# Fitting a helical minibinder to a DUF2806 protein

This site on a DUF2806 domain-containing protein from Mesorhizobium sp. combines hydrophobic helical surfaces with nearby charges of both signs. A binder must cover the leucines and aromatic rings without crowding them, while offering partners to any polar groups it shields from water.

Target sequence: MSGGGSLINLGELSKPATVLIEKVSDAVGGIAKPWQIKRVANAEAEAAKIKAIAQLEITDLEQRALARMVREEGIKQENIEAITAGAIPHLSADAKPEAIPSDWLAHFFEKSRIVSDGEMQMLWSKILAGEANTPNSFRKKTVELVSTIEKSDASLFTKLCSFVWMFVIRPETAIFYSKTTDFYFKQEISF

Starting minibinder: MSKKESKSEILARMQVFLDAFFDEVDEVRANAPDDKKAEMDAKIKELKSKAQKELEKLVDEKVAQ

Folding the sequences together gives this model.
């Protein structure tokens, strides 16, 4: 009998992952958990939406605008959920997602929810996890800059971020260099 | 035809992000307690040098592909 190595993945998330999901859900108005199973054919759901819109007593122009809005918001929702799910494997055991400011999350997803490309989503997932692991690692200004990255530069930017953003220095605590850079220091600053 | 980018073009775009990171680090240093600033300055100088070398290495690897 196989017990499987990942039985806990069906309903168990680390505490930081659970908190991150709730924090994101609060900031963006709700998300499905990443492991949620789609059980109904998408074609039936799409047909029902089209039918419901067609039954409204509105003009053809309004019907087209509404259908586009629903489709675009659905894609944005999928992107938010994908980016959040992608961040979970990168959370450290001592991550503090509860400390992420709600306005930072709102801004972060304003920029990232339009990103449907999987490789670009991975970059955004790592930024989200990095902020959760070490709050205040990425300013809104930095999120703005990342939003300008072209896909061709994404892997290079990710490698650079791995090297440098582990070194955030704050008045209360020092960020330690990773061993992979052949240099690190430990500094703890208490008040 | 496909656009080819030089090392200098890639480096210039990536330098913007490295500079932004160090603006953040410099701001943290500026707000730190005065008795910690000298130690922070030495560490920041070392980090800037190493990060610049890492960026150039990464760009060289990308151009070589």

All structures and changes in binding described here are computed predictions, with no laboratory measurement behind them. The binder has 65 residues, and every residue numbered above 100 belongs to the target. Each design is made from the baseline, meaning the best design so far, and is compared with it.

## The contact faces of the two helices

The first design combines F17N, A20V and E24F, and predicted binding is weaker. In the baseline's first helix, F17 lies against L145, I149 and F157, A20 grazes L145, and E24 forms a salt bridge with R139. The variant cannot be placed reliably, so its contacts are unknown, but making a hydrophobic contact polar and removing a charge partner could both be costly.

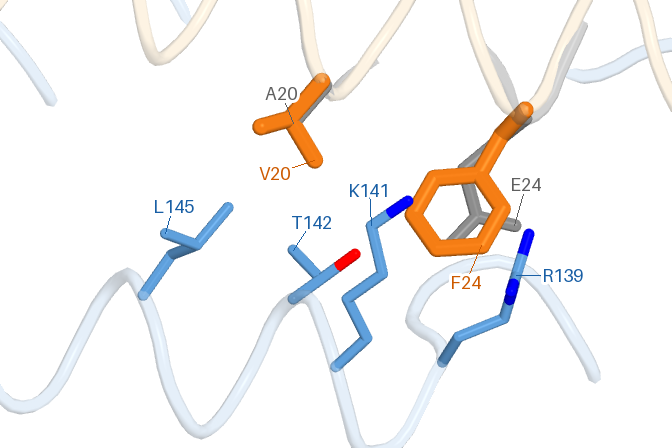
E24F and A20V near target R139, T142 and L145, with the variant laid onto the baseline pose, old side chains in gray, new ones in orange and target residues in blue. Throughout, dashed lines are the polar contacts of just the one model drawn; the text counts only contacts that most of the models share.

F21G, K43R and A51K together are predicted to impair binding. Originally F21 contacts V164 and F167, K43 meets F185, and A51 sits against F163. No dependable pose emerges. Glycine probably leaves a cavity and loosens the helix, while lysine at 51 may be too long for its space.

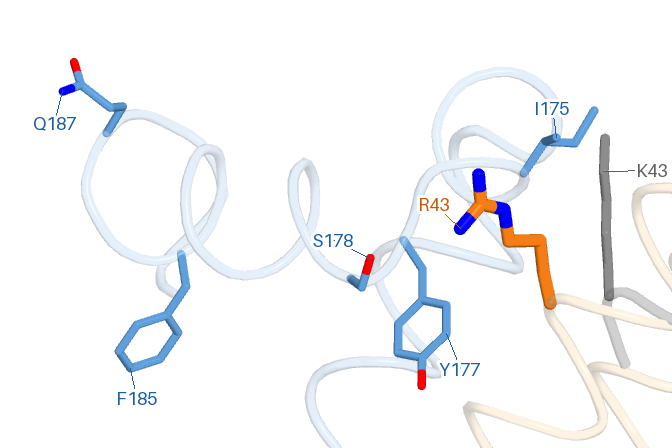
K43R with target Y177, S178 and F185.

With L18T and K36W, the design is a poorer predicted binder. L18 normally rests on L160, whereas K36 only brushes I189. The new arrangement is uncertain, though a short, polar threonine would plausibly cover the target leucine less well.

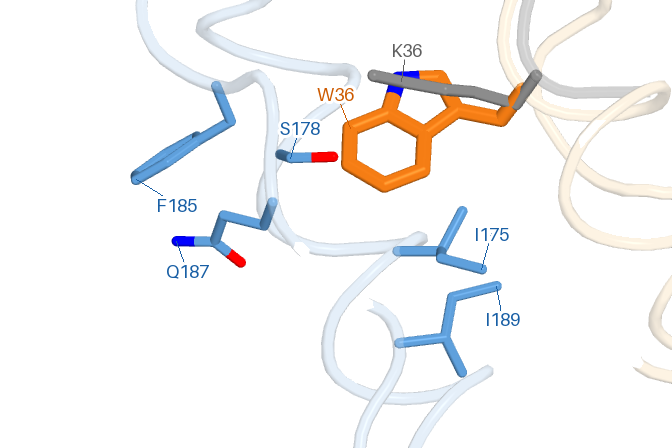
K36W with target F185, Q187 and I189.

The second-helix mutations E39D, E46W, E54N and K62T are inferior by the score. E39 and E46 have no regular partners, but E54 leans on F163, and K62 touches L156 and hydrogen bonds to the S152 backbone. Shorter side chains at 54 and 62 may fail to reach, although there is no trustworthy pose to confirm this.

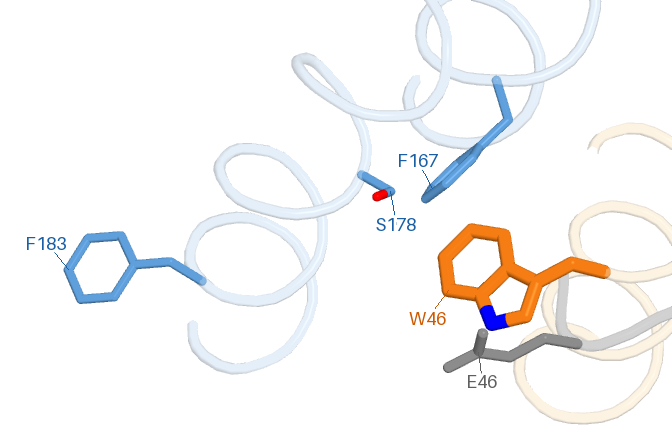
E46W with target F167, S178 and F183.

The pair I10T and E39N gives weaker predicted binding and an unresolved placement. In the baseline, I10 scarcely reaches L156 and E39 makes no lasting contact, so the contacts do not explain this result.

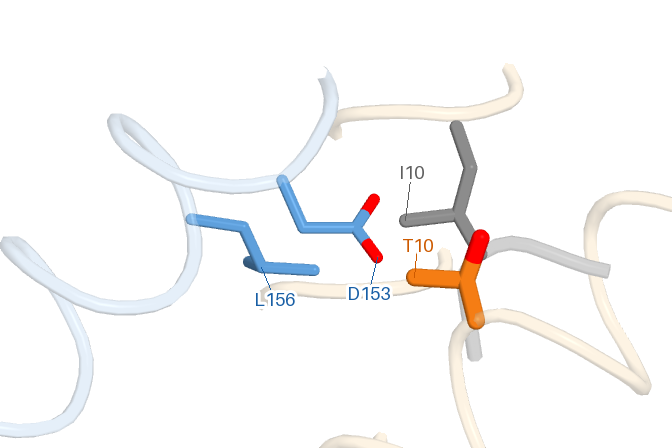
I10T with target D153 and L156.

A design carrying R13K, L47M, A51G and K62Y is predicted to bind worse. These mutations affect the R13 salt bridge to D153, the packing of L47 on F167 and A51 on F163, and the K62 hydrogen bond to S152. With no reliable new pose, the cause could be any of them, including the conservative swap of arginine for lysine.

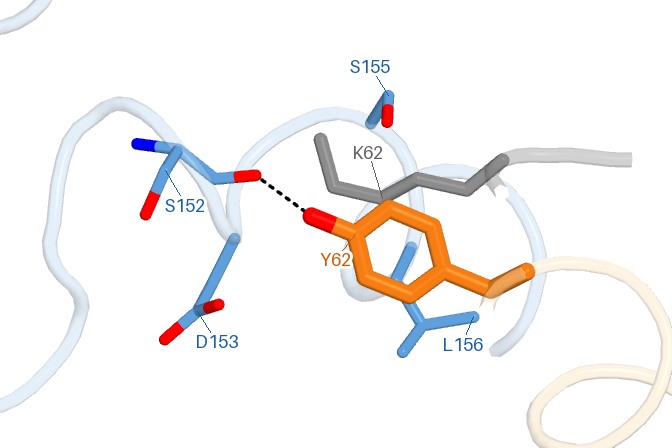
K62Y with target S152, D153 and L156.

Combining V16S, F17L and V28I yields a poorer predicted binder. Beforehand, V16 skims L145, V28 contacts I169, and F17 spans L145, I149 and F157. The new contacts are undetermined, but leucine may be too small to replace the ring at 17, even though it is hydrophobic.

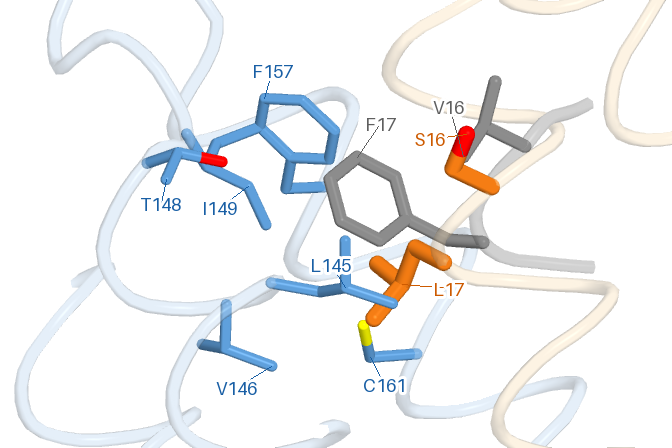
F17L and V16S with target L145, I149 and F157.

## Around the target's R139 loop and F163

E27K with K50L is predicted to impair binding. The baseline pairs E27 with R139 and lays K50 against F163, while the variant finds no clear position. Putting a positive charge beside arginine seems the likelier problem, since leucine is a reasonable neighbor for an aromatic ring.

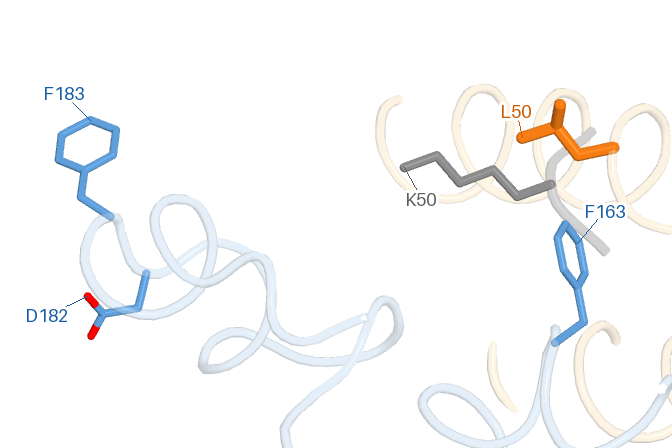
K50L with target F163, D182 and F183.

With F21L, E24D and A51S, predicted binding is much stronger, and this design becomes the baseline. The binder shifts on the target. Where F21 contacted V164 and F167, L21 meets F157 and C161, while S51 keeps alanine's contact with F163. D24 retains the salt bridge to R139, adds hydrogen bonds to the R139 backbone and to T142, and nestles against S137, F138, T142 and W165.

Elsewhere, D23 gains a salt bridge to R139, V16 settles on L145, and F22 reaches V164. Aspartate is one methylene shorter than glutamate, and leucine is smaller than phenylalanine, so together they may let the helix sit closer to the loop. No mutation is tested alone, so the credit belongs to the set.

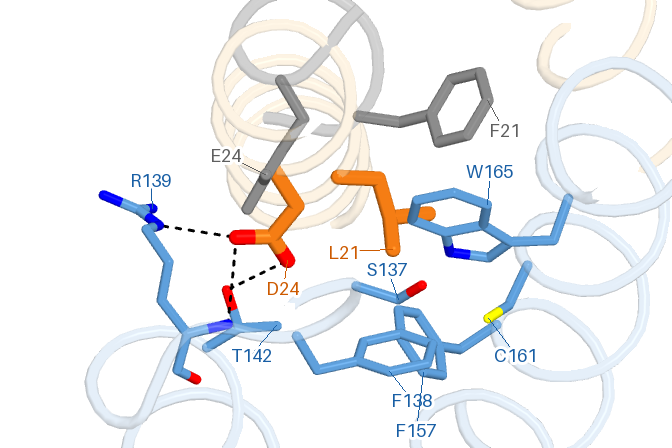
E24D and F21L with target R139, T142, F157, C161 and W165.

Adding E39D, K57I and L58F makes a far poorer predicted binder. Neither E39 nor K57 consistently touches the target, but L58 fits against L156, K159 and L160. A rigid ring may crowd that spot, which could explain why the variant has no convincing pose.

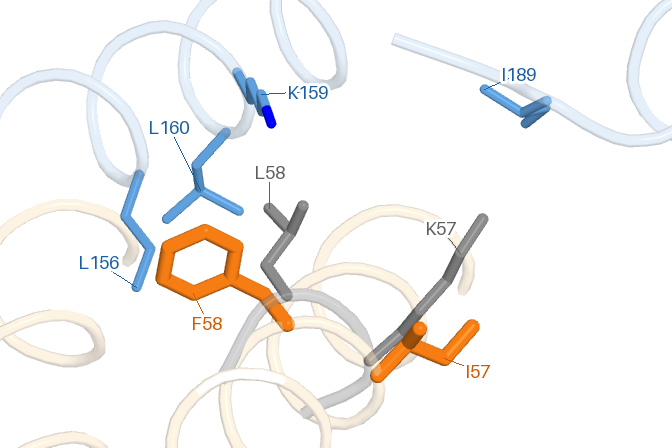
L58F and K57I near target L156, K159, L160 and I189, with the variant laid onto the baseline pose.

E27D and K50I are predicted to improve binding, and both join the baseline. In the shifted pose E27 has no stable partner, whereas D27 lies against R139. I50 takes over lysine's contact with F163. D24 also gains packing against R139, while K62 loses its contact with L156. A short acid beside arginine and a branched hydrocarbon beside phenylalanine are both sensible matches, and either could account for the gain.

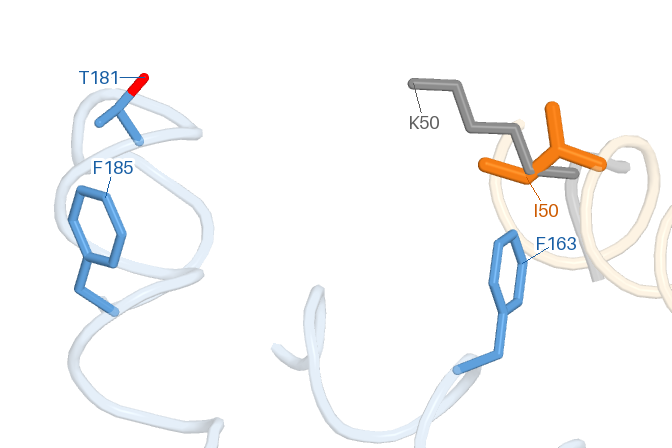
K50I with target F163, T181 and F185.

## The leucine patch and binder position 24

The set L18H, F22R, L55F and L58F is far inferior by the score. Binder leucines 18, 55 and 58 converge on L160, and F22 covers V164. The variant's placement is unreliable, but polar groups on one helix and bulkier rings on the other probably disrupt this closely fitted hydrophobic patch.

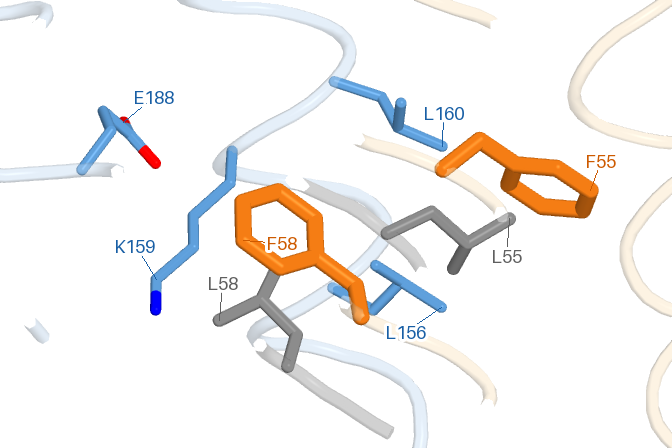
L58F and L55F with target L156, K159 and L160.

After F17M, D24L and A32V, predicted binding is much weaker, with no credible pose. A32 lies in a binder loop without a regular target contact, so the other mutations are more suspect. Methionine lacks the flat ring that F17 sets against L145, I149 and F157. A leucine side chain can supply neither the salt bridge nor the hydrogen bonds of D24.

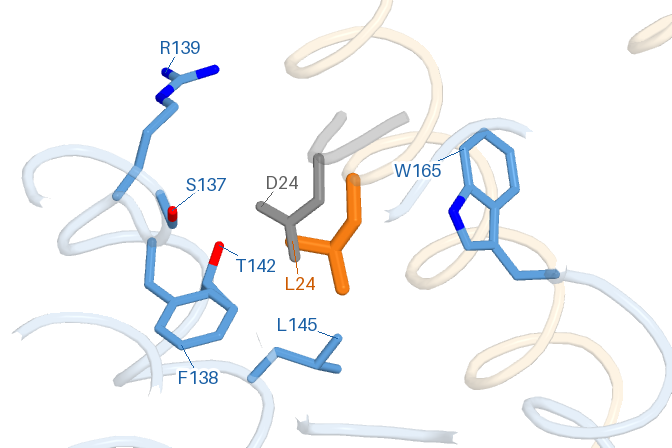
D24L with target S137, F138, R139 and T142.

The design with L18F, D24S, L47F and L55F is predicted to bind far worse. Rings replace the leucines that meet L160 (L18 and L55) and F167 (L47), and the resulting contacts cannot be assigned. Serine can hydrogen bond but has no charge to offer R139, so crowding and a lost salt bridge are both plausible causes.

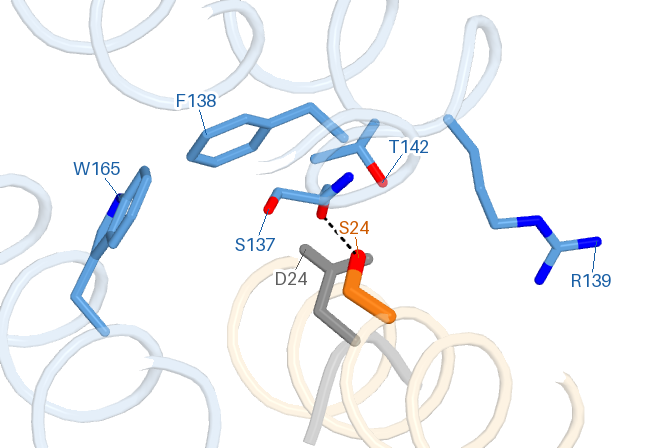
D24S with target R139, T142 and W165.

K36G, E39V, I50V and L58V are predicted to impair binding greatly. Positions 36 and 39 stay without steady partners, and V50 still touches F163. V58, however, keeps only L156, giving up K159 and L160. The binder moves, separating L18 from L160 and D24 from W165. Alongside the L58F designs, this suggests that leucine's size and shape suit position 58, though glycine and the added valines may also destabilize the helix.

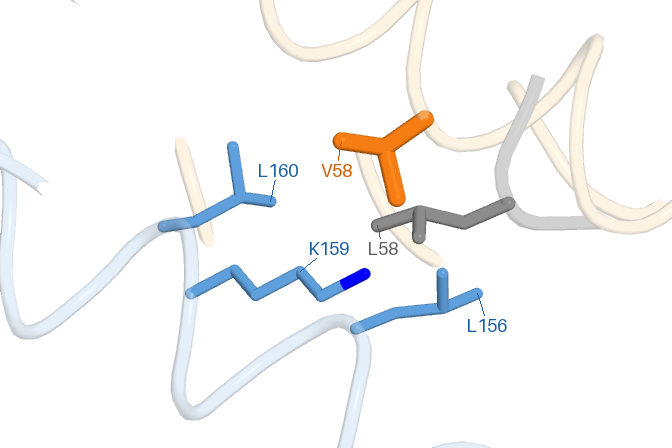
L58V with target L156, K159 and L160.

## The target's aromatic residues W165, F185 and F163

V16P, V28M, K36Q and K57R produce a better predicted binder, which becomes the baseline. R57 reaches F185, where K57 had no consistent contact. M28 lies on W165, whereas V28 touched both W165 and V168, and position 36 remains unengaged. P16 only grazes valine's former partner L145, and D24 loses packing against R139 and W165 while keeping its polar bonds.

Arginine and methionine both pair well with aromatic rings, which may outweigh these losses. Proline usually strains a helix, and its presence in this set does not show that it helps.

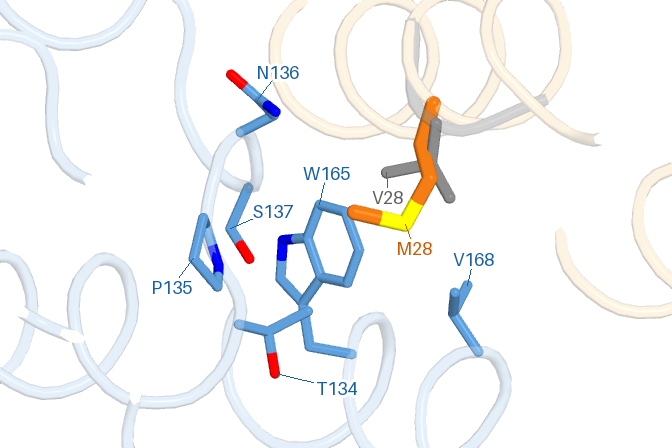
V28M near target N136, W165 and V168, with the old binder laid onto the new pose.

With E46R, I50R, S51L and R57P, predicted binding is much weaker. Position 46 loses its faint contact with S178, R50 leaves F163 and merely brushes F185, and P57 gives up F185. L51 still meets F163 and L47 now joins it, but L58 comes away from L160. Poorer packing at 50 and 57, or a helix distorted by proline, could underlie the drop.

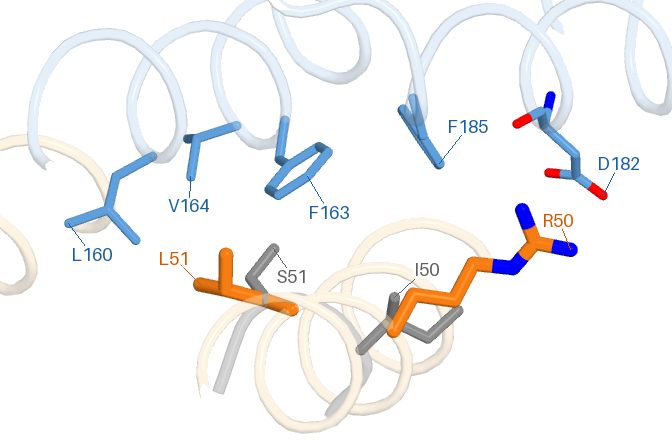
I50R and S51L near target L160, F163 and F185, with the old binder laid onto the new pose.

## The interface as a whole

The best design carries V16P, F21L, E24D, E27D, V28M, K36Q, K50I, A51S and K57R. It is predicted to bind far better than the start, and its interface is modelled with confidence.

Final sequence: MSKKESKSEILARMQPFLDALFDDVDDMRANAPDDQKAEMDAKIKELKSISQKELERLVDEKVAQ

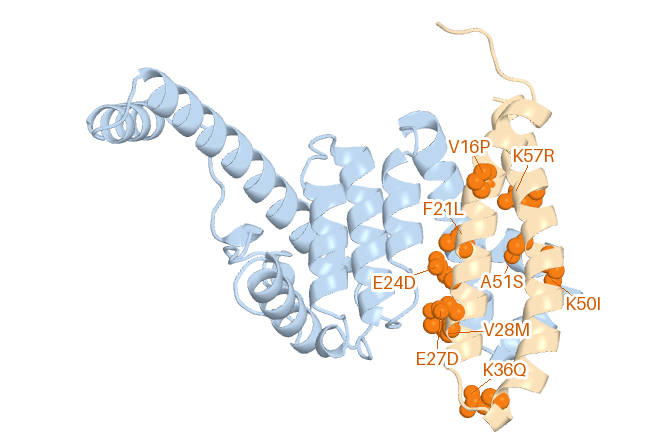
The whole final complex, with the target in pale blue, the binder in pale orange and side chains that differ from the start as orange spheres.

The predictions favor a hydrophobic center with closely matched side chains, although every preference is inferred from grouped mutations. On the binder, that means phenylalanine at 17 against L145, I149 and F157, methionine at 14 beside L156 and F157, and leucines at 18, 21, 55 and 58 around L160. The target's other aromatic residues are met by V25 and M28 at W165, L47 at F167, R57 at F185, and I50, E54 and a small residue at 51 around F163.

At the polar edges, they favor aspartate at 24, bonded to R139 and T142 and flanked by acids at 23 and 27. R13 pairs with D153, and K62 reaches the S152 backbone. The same predictions argue against removing the acid at 24, placing a positive charge at 27, giving up the ring at 17, or exchanging the leucines around L160 for bulkier, shorter or polar residues.